Side-chain changes in a nanobody against a bacterial DUF3108 domain-containing protein

The target, a DUF3108 domain-containing protein: MNALIALLLIAAGFSDPGIPNGEKVVYLGYDQGTTREIIHEVYDKGDHYYSIHKHIDTTRIVTKCWVRKSDFSTIRMIKDRSGRFQLGVESIEGGILVSDGFKDKQSMLKHEGRFYDRHTLIEAFRAFPFDDPGTIEFGFFESNVGTVITGACVYGGIHTIQTEIGDFRCHKLTLGFKSFIVKTLYKVVLAGRSFDFYYEVAEPHRMIYWTDNKDGYMKLIRIENEGE

The starting binder, a 123-residue nanobody: EVQLLESGGGEVQPGGSLRLSCAASGFTMFLYVMSWYRQAPGKQREWVSTILILGNADYAESVKGRFTISRDNAKNTLYLQMSSLRAEDTAVYYCATRKGWRGPLDSDNRLYWGQGTLVTVKP

Here is the predicted structure of the unmutated complex.
């Protein structure tokens, strides 16, 4: 086994799937009886990807995500609601800078290593090594939790997802947590929900469907630009 | 429906103590980030303290060491224990919450407010 193959097998982690520049897709988002269109755009910036998530509803939530190409770890995330800054998360030397628009405050969390902010998970899970599937542990960050915890990306096999624009064979990934205590807490916090992400088997592995297995989902309804 | 009802305000001497309560209904409090804010006469509403979902607390510098945020999940009630009170702590105090995370389908992240309770620190 050559050194490159050995490194991939030993350092099993997220890696660049080659997202086409300018890819633009639209999801129907449903949450407890209300719907909205959600537009995702992704741009190849050379050493990182920039994605933007736009809610087409009265909230006008816009989430901007910068992720490293090497492992899709979070560089920066900025979220606005109706044009007002709500939250920023940024990788800095020695930790994570959190800018909270509700507190009008910046805070630094000490953290060594890479982390994955919750808003960048769609991008990160798309980088799963589908040709050698298993479980990937990663540093999961949610500012409402206030610390980095060990998350897990758990492979769940191939499933067919039916959409208005066709049927897609998809790889299933489930968000999990390593600690039994954290698993139990999140089961209660999420009110029994579990998060499943479905990525097209065909390159470039677009997300077709996400569900909380209760009353929330995102399902692909339109591809507006396949990108280059 | 989300409802937040503050109580426990009143008049107190400098250096005194008060405990504010915020009773929640329409949701399970420990699933949410809970906060206290205050608004002094003629000033903008300012953040005081937040308790995160895992129970970590954060405080404004002006109250750190004197105020303690806590909650009782069985009673669905948030508390603010205030001690070493000063005249500049005179304000209407508000309980607030925002929805927690629901996966990549981001939820409305605005604050829901209570009616407030008045704290007056005598000169």
């Amino acid at each position: 086994m050559n050194a490159l193959i050995a490194l991939l097998l030993i350092a099993a982690g997220f890696s660049d799937p080659g997202i086409p520049n300018g890819e633009k897709v639209v999801y129907l988002g449903y949450d407890q009886g209300t719907t909205r269109e959600i537009i995702h755009e992704v741009y190849d910036k050379g050493d990182h990807y920039y994605s933007i998530h736009k809610h087409i509803d009265t909230t006008r939530i816009v989430t901007k995500c910068w992720v490293r190409k090497s492992d899709f770890s979070t560089i920066r995330m900025i979220k606005d609601r109706s044009g007002r800054f709500q939250l920023g998360v940024e990788s800095i030397e020695g930790g994570i800078l959190v800018s909270d628009g509700f507190k009008d405050k910046q805070s630094m969390l000490k953290h060594e290593g890479r982390f994955y902010d919750r808003h960048t998970l769609i991008e990160a899970f798309r980088a799963f090594p589908f040709d050698d599937p298993g479980t990937i542990e990663f540093g999961f960050f949610e500012s409402n939790v206030g610390t980095v915890i060990t998350g897990a990306c758990v492979y769940g096999g191939i499933h067919t997802i039916q959409t208005e624009i066709g049927d897609f064979r998809c790889h299933k990934l489930t968000l999990g947590f390593k600690s039994f205590i954290v698993k139990t807490l999140y089961k209660v916090v999420l009110a029994g929900r579990s998060f499943d992400f479905y990525y097209e088997v065909a390159e470039p592995h677009r997300m077709i469907y996400w569900t909380d297995n209760k009353d929330g989902y995102m399902k692909l309804i339109r591809i507006e630009n396949e990108g280059e | 429906e989300v409802q937040l009802l503050e109580s426990g305000g009143g008049e107190v001497q400098p250096g005194g103590s008060l405990r504010l309560s915020c009773a929640a209904s329409g949701f399970t409090m420990f699933l949410y980030v809970m906060s206290w804010y205050r608004q002094a006469p003629g000033k903008q509403r300012e953040w005081v303290s937040t308790i995160l979902i895992l129970g970590n607390a954060d405080y404004a510098e002006s109250v750190k060491g004197r105020f303690t945020i806590s909650r009782d999940n069985a009673k669905n009630t948030l508390y603010l224990q205030m001690s070493s009170l000063r005249a500049e702590d005179t304000a209407v105090y508000y309980c607030a919450t925002r929805k927690g995370w629901r996966g990549p389908l981001d939820s409305d992240n605005r604050l829901y407010w209570g009616q407030g309770t008045l704290v007056t620190v005598k000169p």

The site on the target included nonpolar residues such as Phe140, Leu175, Phe195 and Trp210, with Leu185, Val188 and Val189 on a helix. It also held the basic residues Lys79, Arg81 and Arg118, a loop bearing Asn144, and a stretch running from Phe102 to Lys105. Both chains are numbered sequentially, so the nanobody positions follow no antibody scheme. All structures and outcomes described here were computed, not measured. Each round began from the baseline, the best design up to that point.

1. The change D106P removed an aspartate in the binder's CDR3 that formed salt bridges with target Lys79 and Arg118. Introduced into the binder, it gave a predicted affinity that was about the same. Proline only grazed the target, but the backbone of binder Gly103 and Leu105 gained hydrogen bonds to target Arg118, which may have offset the lost charge pairs. The baseline stood.

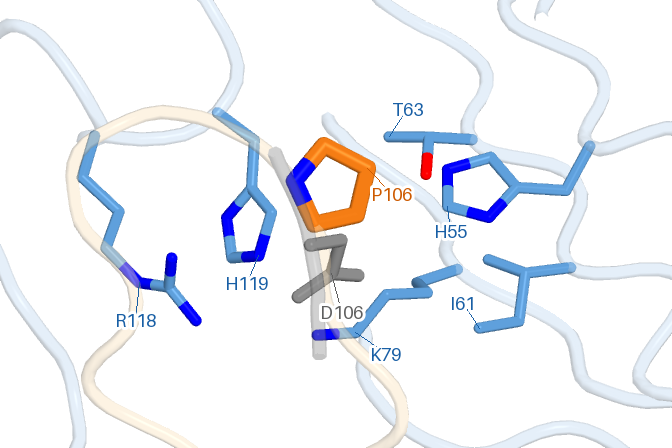
D106P, with the old side chain in gray, the new one in orange, and target residues including His55, Lys79 and Arg118 in blue. In every panel, a dashed line is a polar contact in that particular model; the discussion ignores those that don't recur across predictions.

2. W101F shrank a CDR3 aromatic residue that lay against target Arg118, Phe140, Leu175 and Phe195. In its presence, modelled binding appeared enhanced. Phenylalanine kept the contact with Phe195 and met target Glu142, while the backbone of binder Gly103 gained a hydrogen bond to Arg118. The smaller ring may have let the loop settle more comfortably. This variant became the baseline.

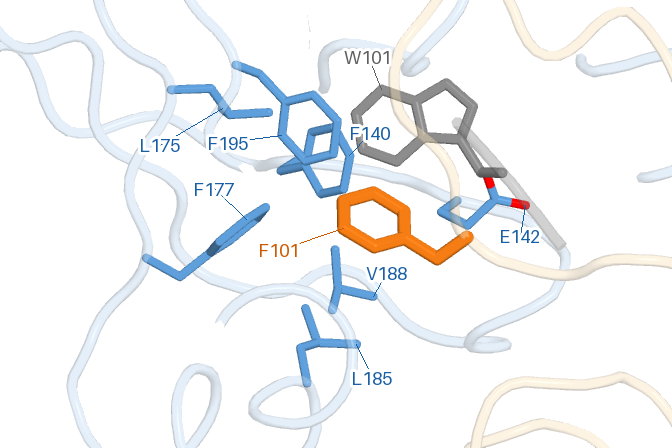
W101F among target residues including Phe140, Glu142, Leu175 and Phe195.

3. G100S added a small polar side chain to CDR3, where glycine had brushed target Asn144. What it produced was essentially unaltered binding in the prediction. Ser100 made a backbone hydrogen bond to Asn144, while binder Asp58 lost its packing against target Lys105, so a small gain and a small loss may have cancelled. The change was not kept.

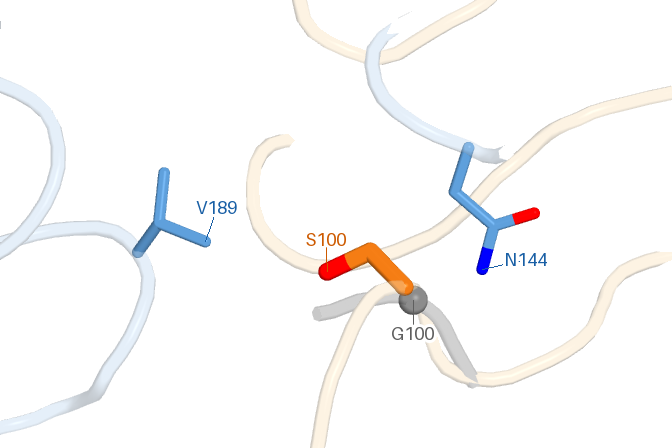
G100S beside target Asn144 and Val189.

4. P104D put a carboxylate in place of a CDR3 proline that rested on target Phe197 and Trp210. Should this change be made, the prediction ran, recognition of the target would deteriorate sharply. Aspartate retained only a glancing contact with Trp210. A charge probably suited this aromatic surface poorly, since it must shed water to approach the rings. Proline stayed in the baseline.

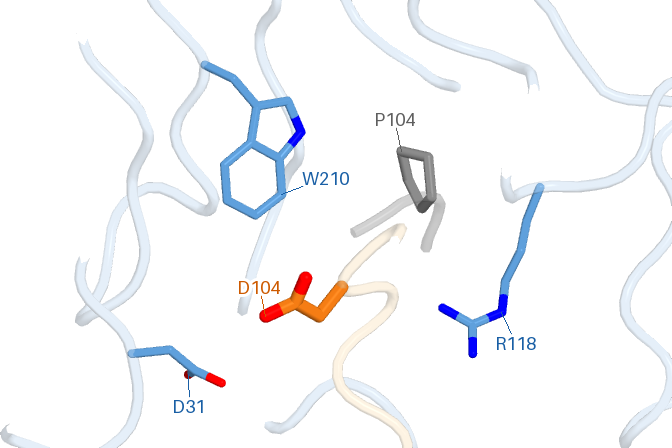
P104D near target Asp31, Arg118 and Trp210, with the old binder laid onto the new pose.

5. The binder was altered by N56T in CDR2, where asparagine had skimmed target Val145 and Gly146. Its predicted grip was thereby kept much as it was. Threonine found no lasting contact, which suggested that this position contributed little with either residue. The baseline was retained.

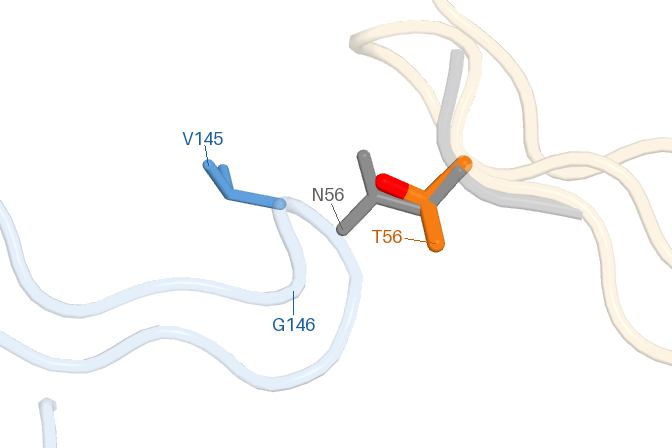
N56T beside target Val145 and Gly146.

6. Consider K99L, which replaced a CDR3 lysine that hydrogen-bonded to target Gln32 and, through its backbone, to target Asn144. It worsened computed binding. Leucine kept neither bond and had no steady partner. Its branched, nonpolar side chain apparently could not stand in for lysine's long reach and polar tip, and the change was dropped.

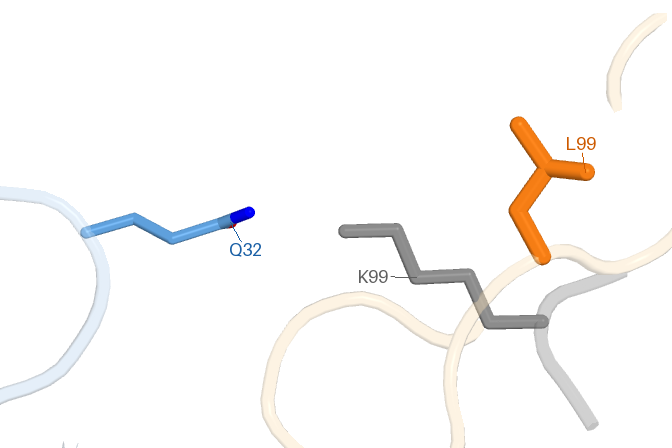
K99L beside target Gln32.

7. D106P was tried on the baseline carrying W101F, in which Asp106 made only faint contact with target Lys79 and Arg118. Once introduced, it gave an expected affinity that was roughly conserved. Proline settled against target His55 and Ile61, and binder Asp108 against target Arg81. This packing seemed an even trade for the aspartate, and the baseline did not move.

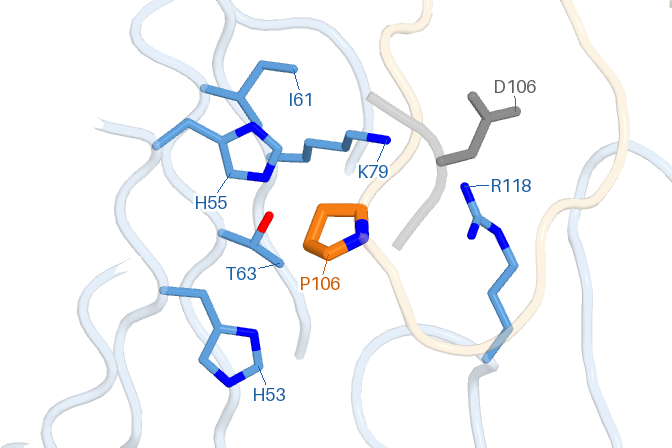
D106P among target residues including His55, Ile61, Lys79 and Arg118.

8. R102P removed a CDR3 arginine that formed a salt bridge with target Asp31 but also pressed against the like-charged target Arg193. With proline present, predicted binding appeared stronger. Pro102 itself only brushed target Gln32, Arg118 and Asn144, and binder Gly103 lost its bond to Arg118, but binder Leu105 gained packing against target Gly29, Arg36 and Ile38. Relief of charge repulsion and a stiffer loop were both plausible causes. R102P joined W101F in the baseline.

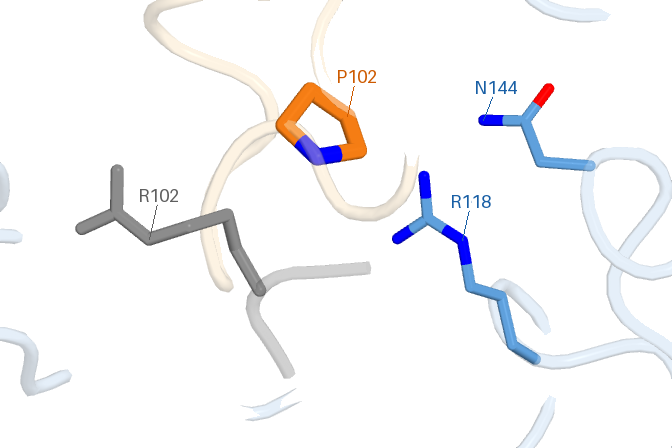
R102P near target Arg118 and Asn144, with the old binder laid onto the new pose.

9. D106Q replaced the binder aspartate, which now paired with target Lys79 and Arg118 and made a backbone hydrogen bond to target Arg81. What it produced was weaker modelled binding. Glutamine instead touched target Trp210 and hydrogen-bonded to target Asp212 and, by its backbone, Arg118. Binder Leu105 lost contact with target Gly29, Tyr30 and Asp31. Unlike the contacts gained with proline on earlier baselines, the new ones apparently did not make up for the missing aspartate. Asp106 was kept.

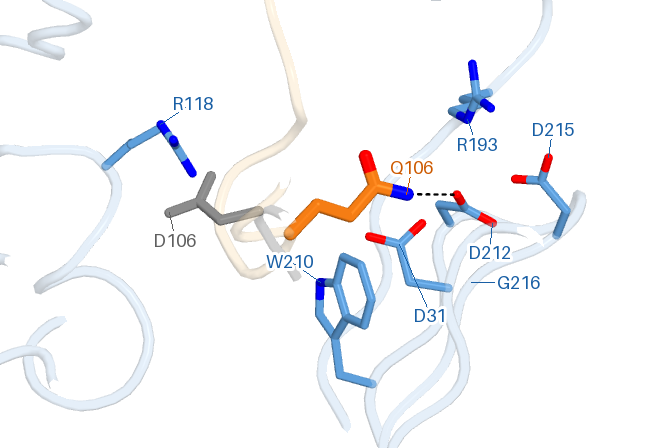
D106Q among target residues including Asp31, Arg118, Trp210 and Asp212.

10. F30Y/D58R/D106Q/L111K altered all three CDRs. Binder Phe30 had leaned on target Leu185 and Val188, and binder Leu111 on target Phe102. Binder Asp58 had paired with target Lys103 and Lys105, and binder Asp106 with target Lys79 and Arg118. Were all four changes made, recognition would be expected to deteriorate greatly. The variant could not be placed reliably on the target, so no new contacts could be read. Arginine facing two lysines and lysine replacing a nonpolar contact were plausible liabilities, and D106Q had already been unfavorable alone, but their shares could not be separated. The set was discarded.

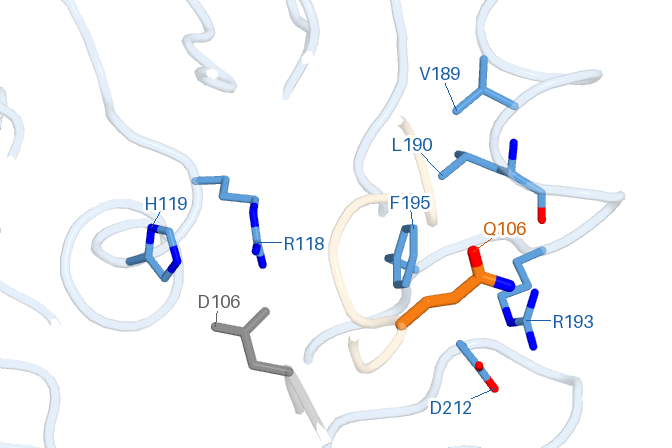
D106Q near target residues including Arg118, His119 and Arg193, with the variant laid onto the earlier design's pose.

11. The binder was altered by F30I/L31A/P104F/N109D. In CDR1, Phe30 had contacted target Leu185 and Val188, and Leu31 target Val188 and Val189. In CDR3, Pro104 had lain against target Asp31, Trp210 and Asp212, while Asn109 had hydrogen-bonded to target Gln86 and touched target Phe102. With these changes, the predicted grip tightened. Phe104 nestled among target Arg118, Leu121, Leu175, Phe195, Phe197 and Trp210. Asp109 kept the bonds to Gln86 and added a salt bridge to target Lys79. The smaller Ile30 and Ala31 held Leu185 and Val189 respectively but gave up Val188, and binder Arg98 lost its salt bridge to target Asp100. Fuller nonpolar packing and the new charge pair were likely contributors, although no change was tested alone. All four entered the baseline.

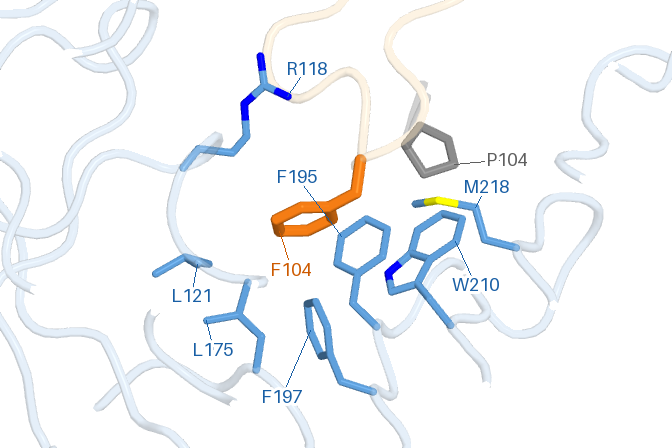
P104F among target residues including Leu121, Leu175, Phe195, Phe197 and Trp210.

12. Consider R110Y, which removed a CDR3 arginine lying near the like-charged target Arg81. It reduced predicted binding. Tyrosine lay against target Phe102, but binder Leu111 lost its own contact with that ring. Binder Asp106 lost its backbone bond to Arg81, and binder Asp108 replaced Asp109 in a salt bridge with target Lys79. These rearrangements may have cost more than the relief of repulsion returned. Arg110 remained.

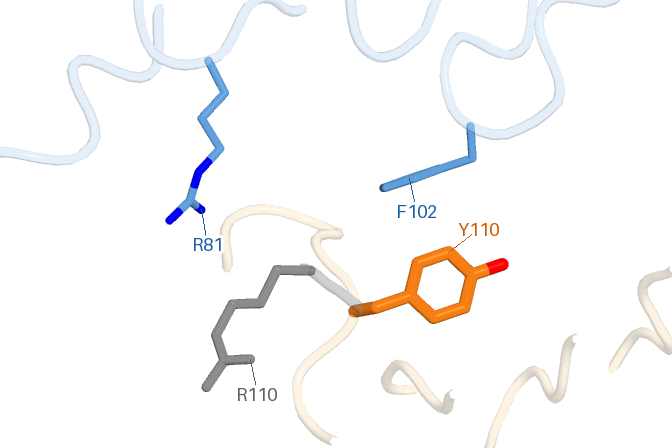
R110Y beside target Arg81 and Phe102.

13. D106N exchanged the binder aspartate for an amide of similar shape. Asp106 had formed salt bridges with target Lys79 and Arg118, a hydrogen bond to target His119 and a backbone bond to target Arg81. Introduced into the binder, the change compromised computed affinity. Asparagine still touched Lys79 and hydrogen-bonded to Arg118, but the salt bridges were gone. As with glutamine, a neutral amide seemed a poor substitute beside these basic residues, and the change was set aside.

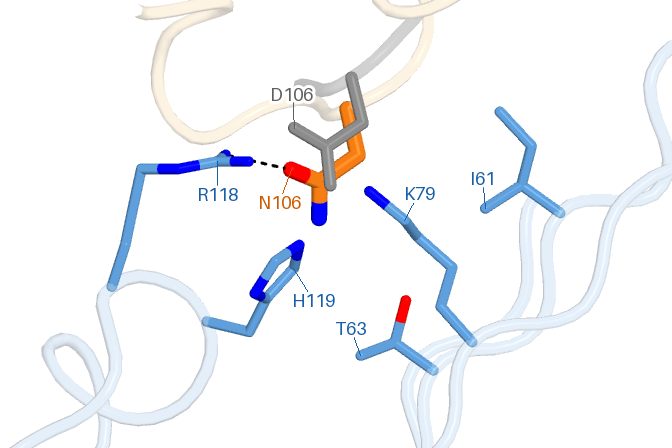
D106N among target residues including Lys79, Arg118 and His119.

14. L111I moved the branch point of a CDR3 side chain that rested against target Phe102. In its presence, modelled binding appeared diminished. Isoleucine still met Phe102, and binder Phe101 gained contact with target Glu142, so the contacts did not explain the loss. Leucine was retained.

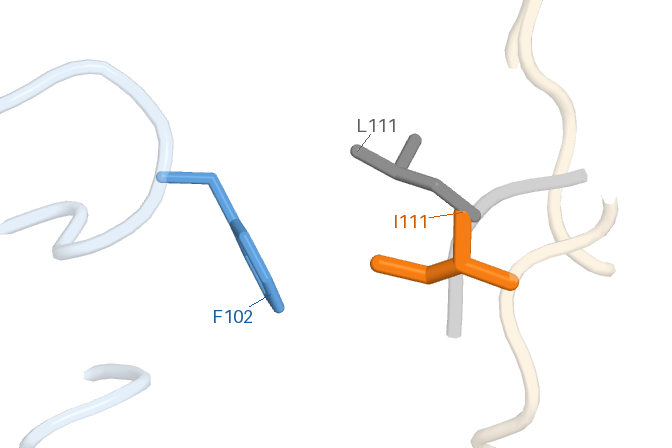
L111I beside target Phe102.

15. L52K placed a positive charge in CDR2, where leucine had sat against target Asn144. What it produced was weaker predicted binding. Lysine kept that contact and hydrogen-bonded to the backbone of target Ser143, but it came close to target Lys103, and the backbone-to-backbone bond between binder Ile53 and Asn144 disappeared. Repulsion and the lost bond probably outweighed the gains, which included a restored salt bridge from binder Arg98 to target Asp100. The baseline stood.

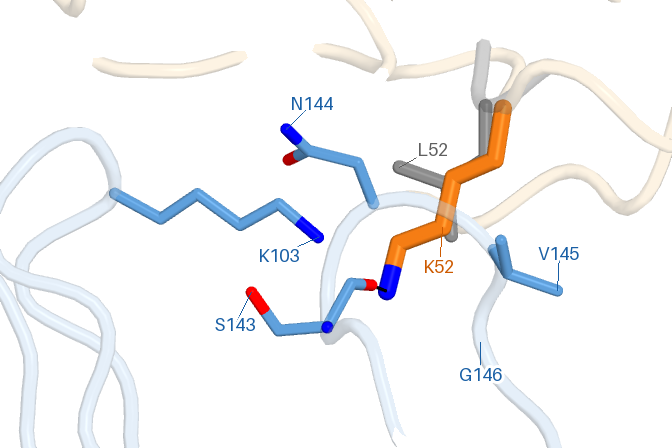
L52K among target residues including Lys103, Ser143 and Asn144.

The best design overall was that of round 11, which carried F30I/L31A/W101F/R102P/P104F/N109D and ranked far above the starting binder in predicted binding.

Its sequence: EVQLLESGGGEVQPGGSLRLSCAASGFTMIAYVMSWYRQAPGKQREWVSTILILGNADYAESVKGRFTISRDNAKNTLYLQMSSLRAEDTAVYYCATRKGFPGFLDSDDRLYWGQGTLVTVKP

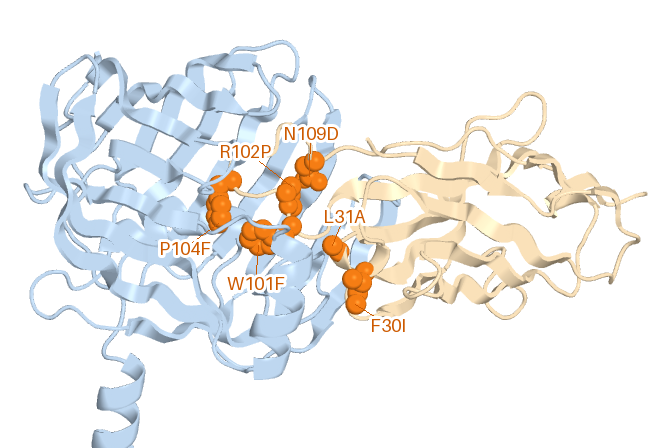
The whole final complex, with the target in pale blue, the binder in pale orange, and side chains that differ from the start as orange spheres.

The predictions favored a binder whose CDR3 brought nonpolar side chains to the target's aromatic surface. Binder Phe101 lay against target Phe140 and Phe195, binder Phe104 against target Leu175, Phe197 and Trp210, and binder Leu105 against target Trp210 and Met218. Phenylalanine was preferred to tryptophan at binder position 101, and proline to arginine at 102. Acidic binder residues at 106 and 109 met target Lys79, with Asp106 also reaching target Arg118, although proline was tolerated at 106 on earlier baselines. Binder Ile30, Ala31, Phe104 and Asp109 were supported only as a group.

Elsewhere on the binder, the predictions favored keeping Leu52 and Lys99 by target Asn144, and Arg110 beside Leu111, which covered target Phe102. Binder Asp58 complemented target Lys103 and Lys105 but was never varied alone, and the changes tried at 56 and 100 mattered little. The single change most strongly disfavored was aspartate at binder position 104. The predictions also argued against neutral amides at 106, lysine at 52, leucine at 99, tyrosine at 110 and isoleucine at 111.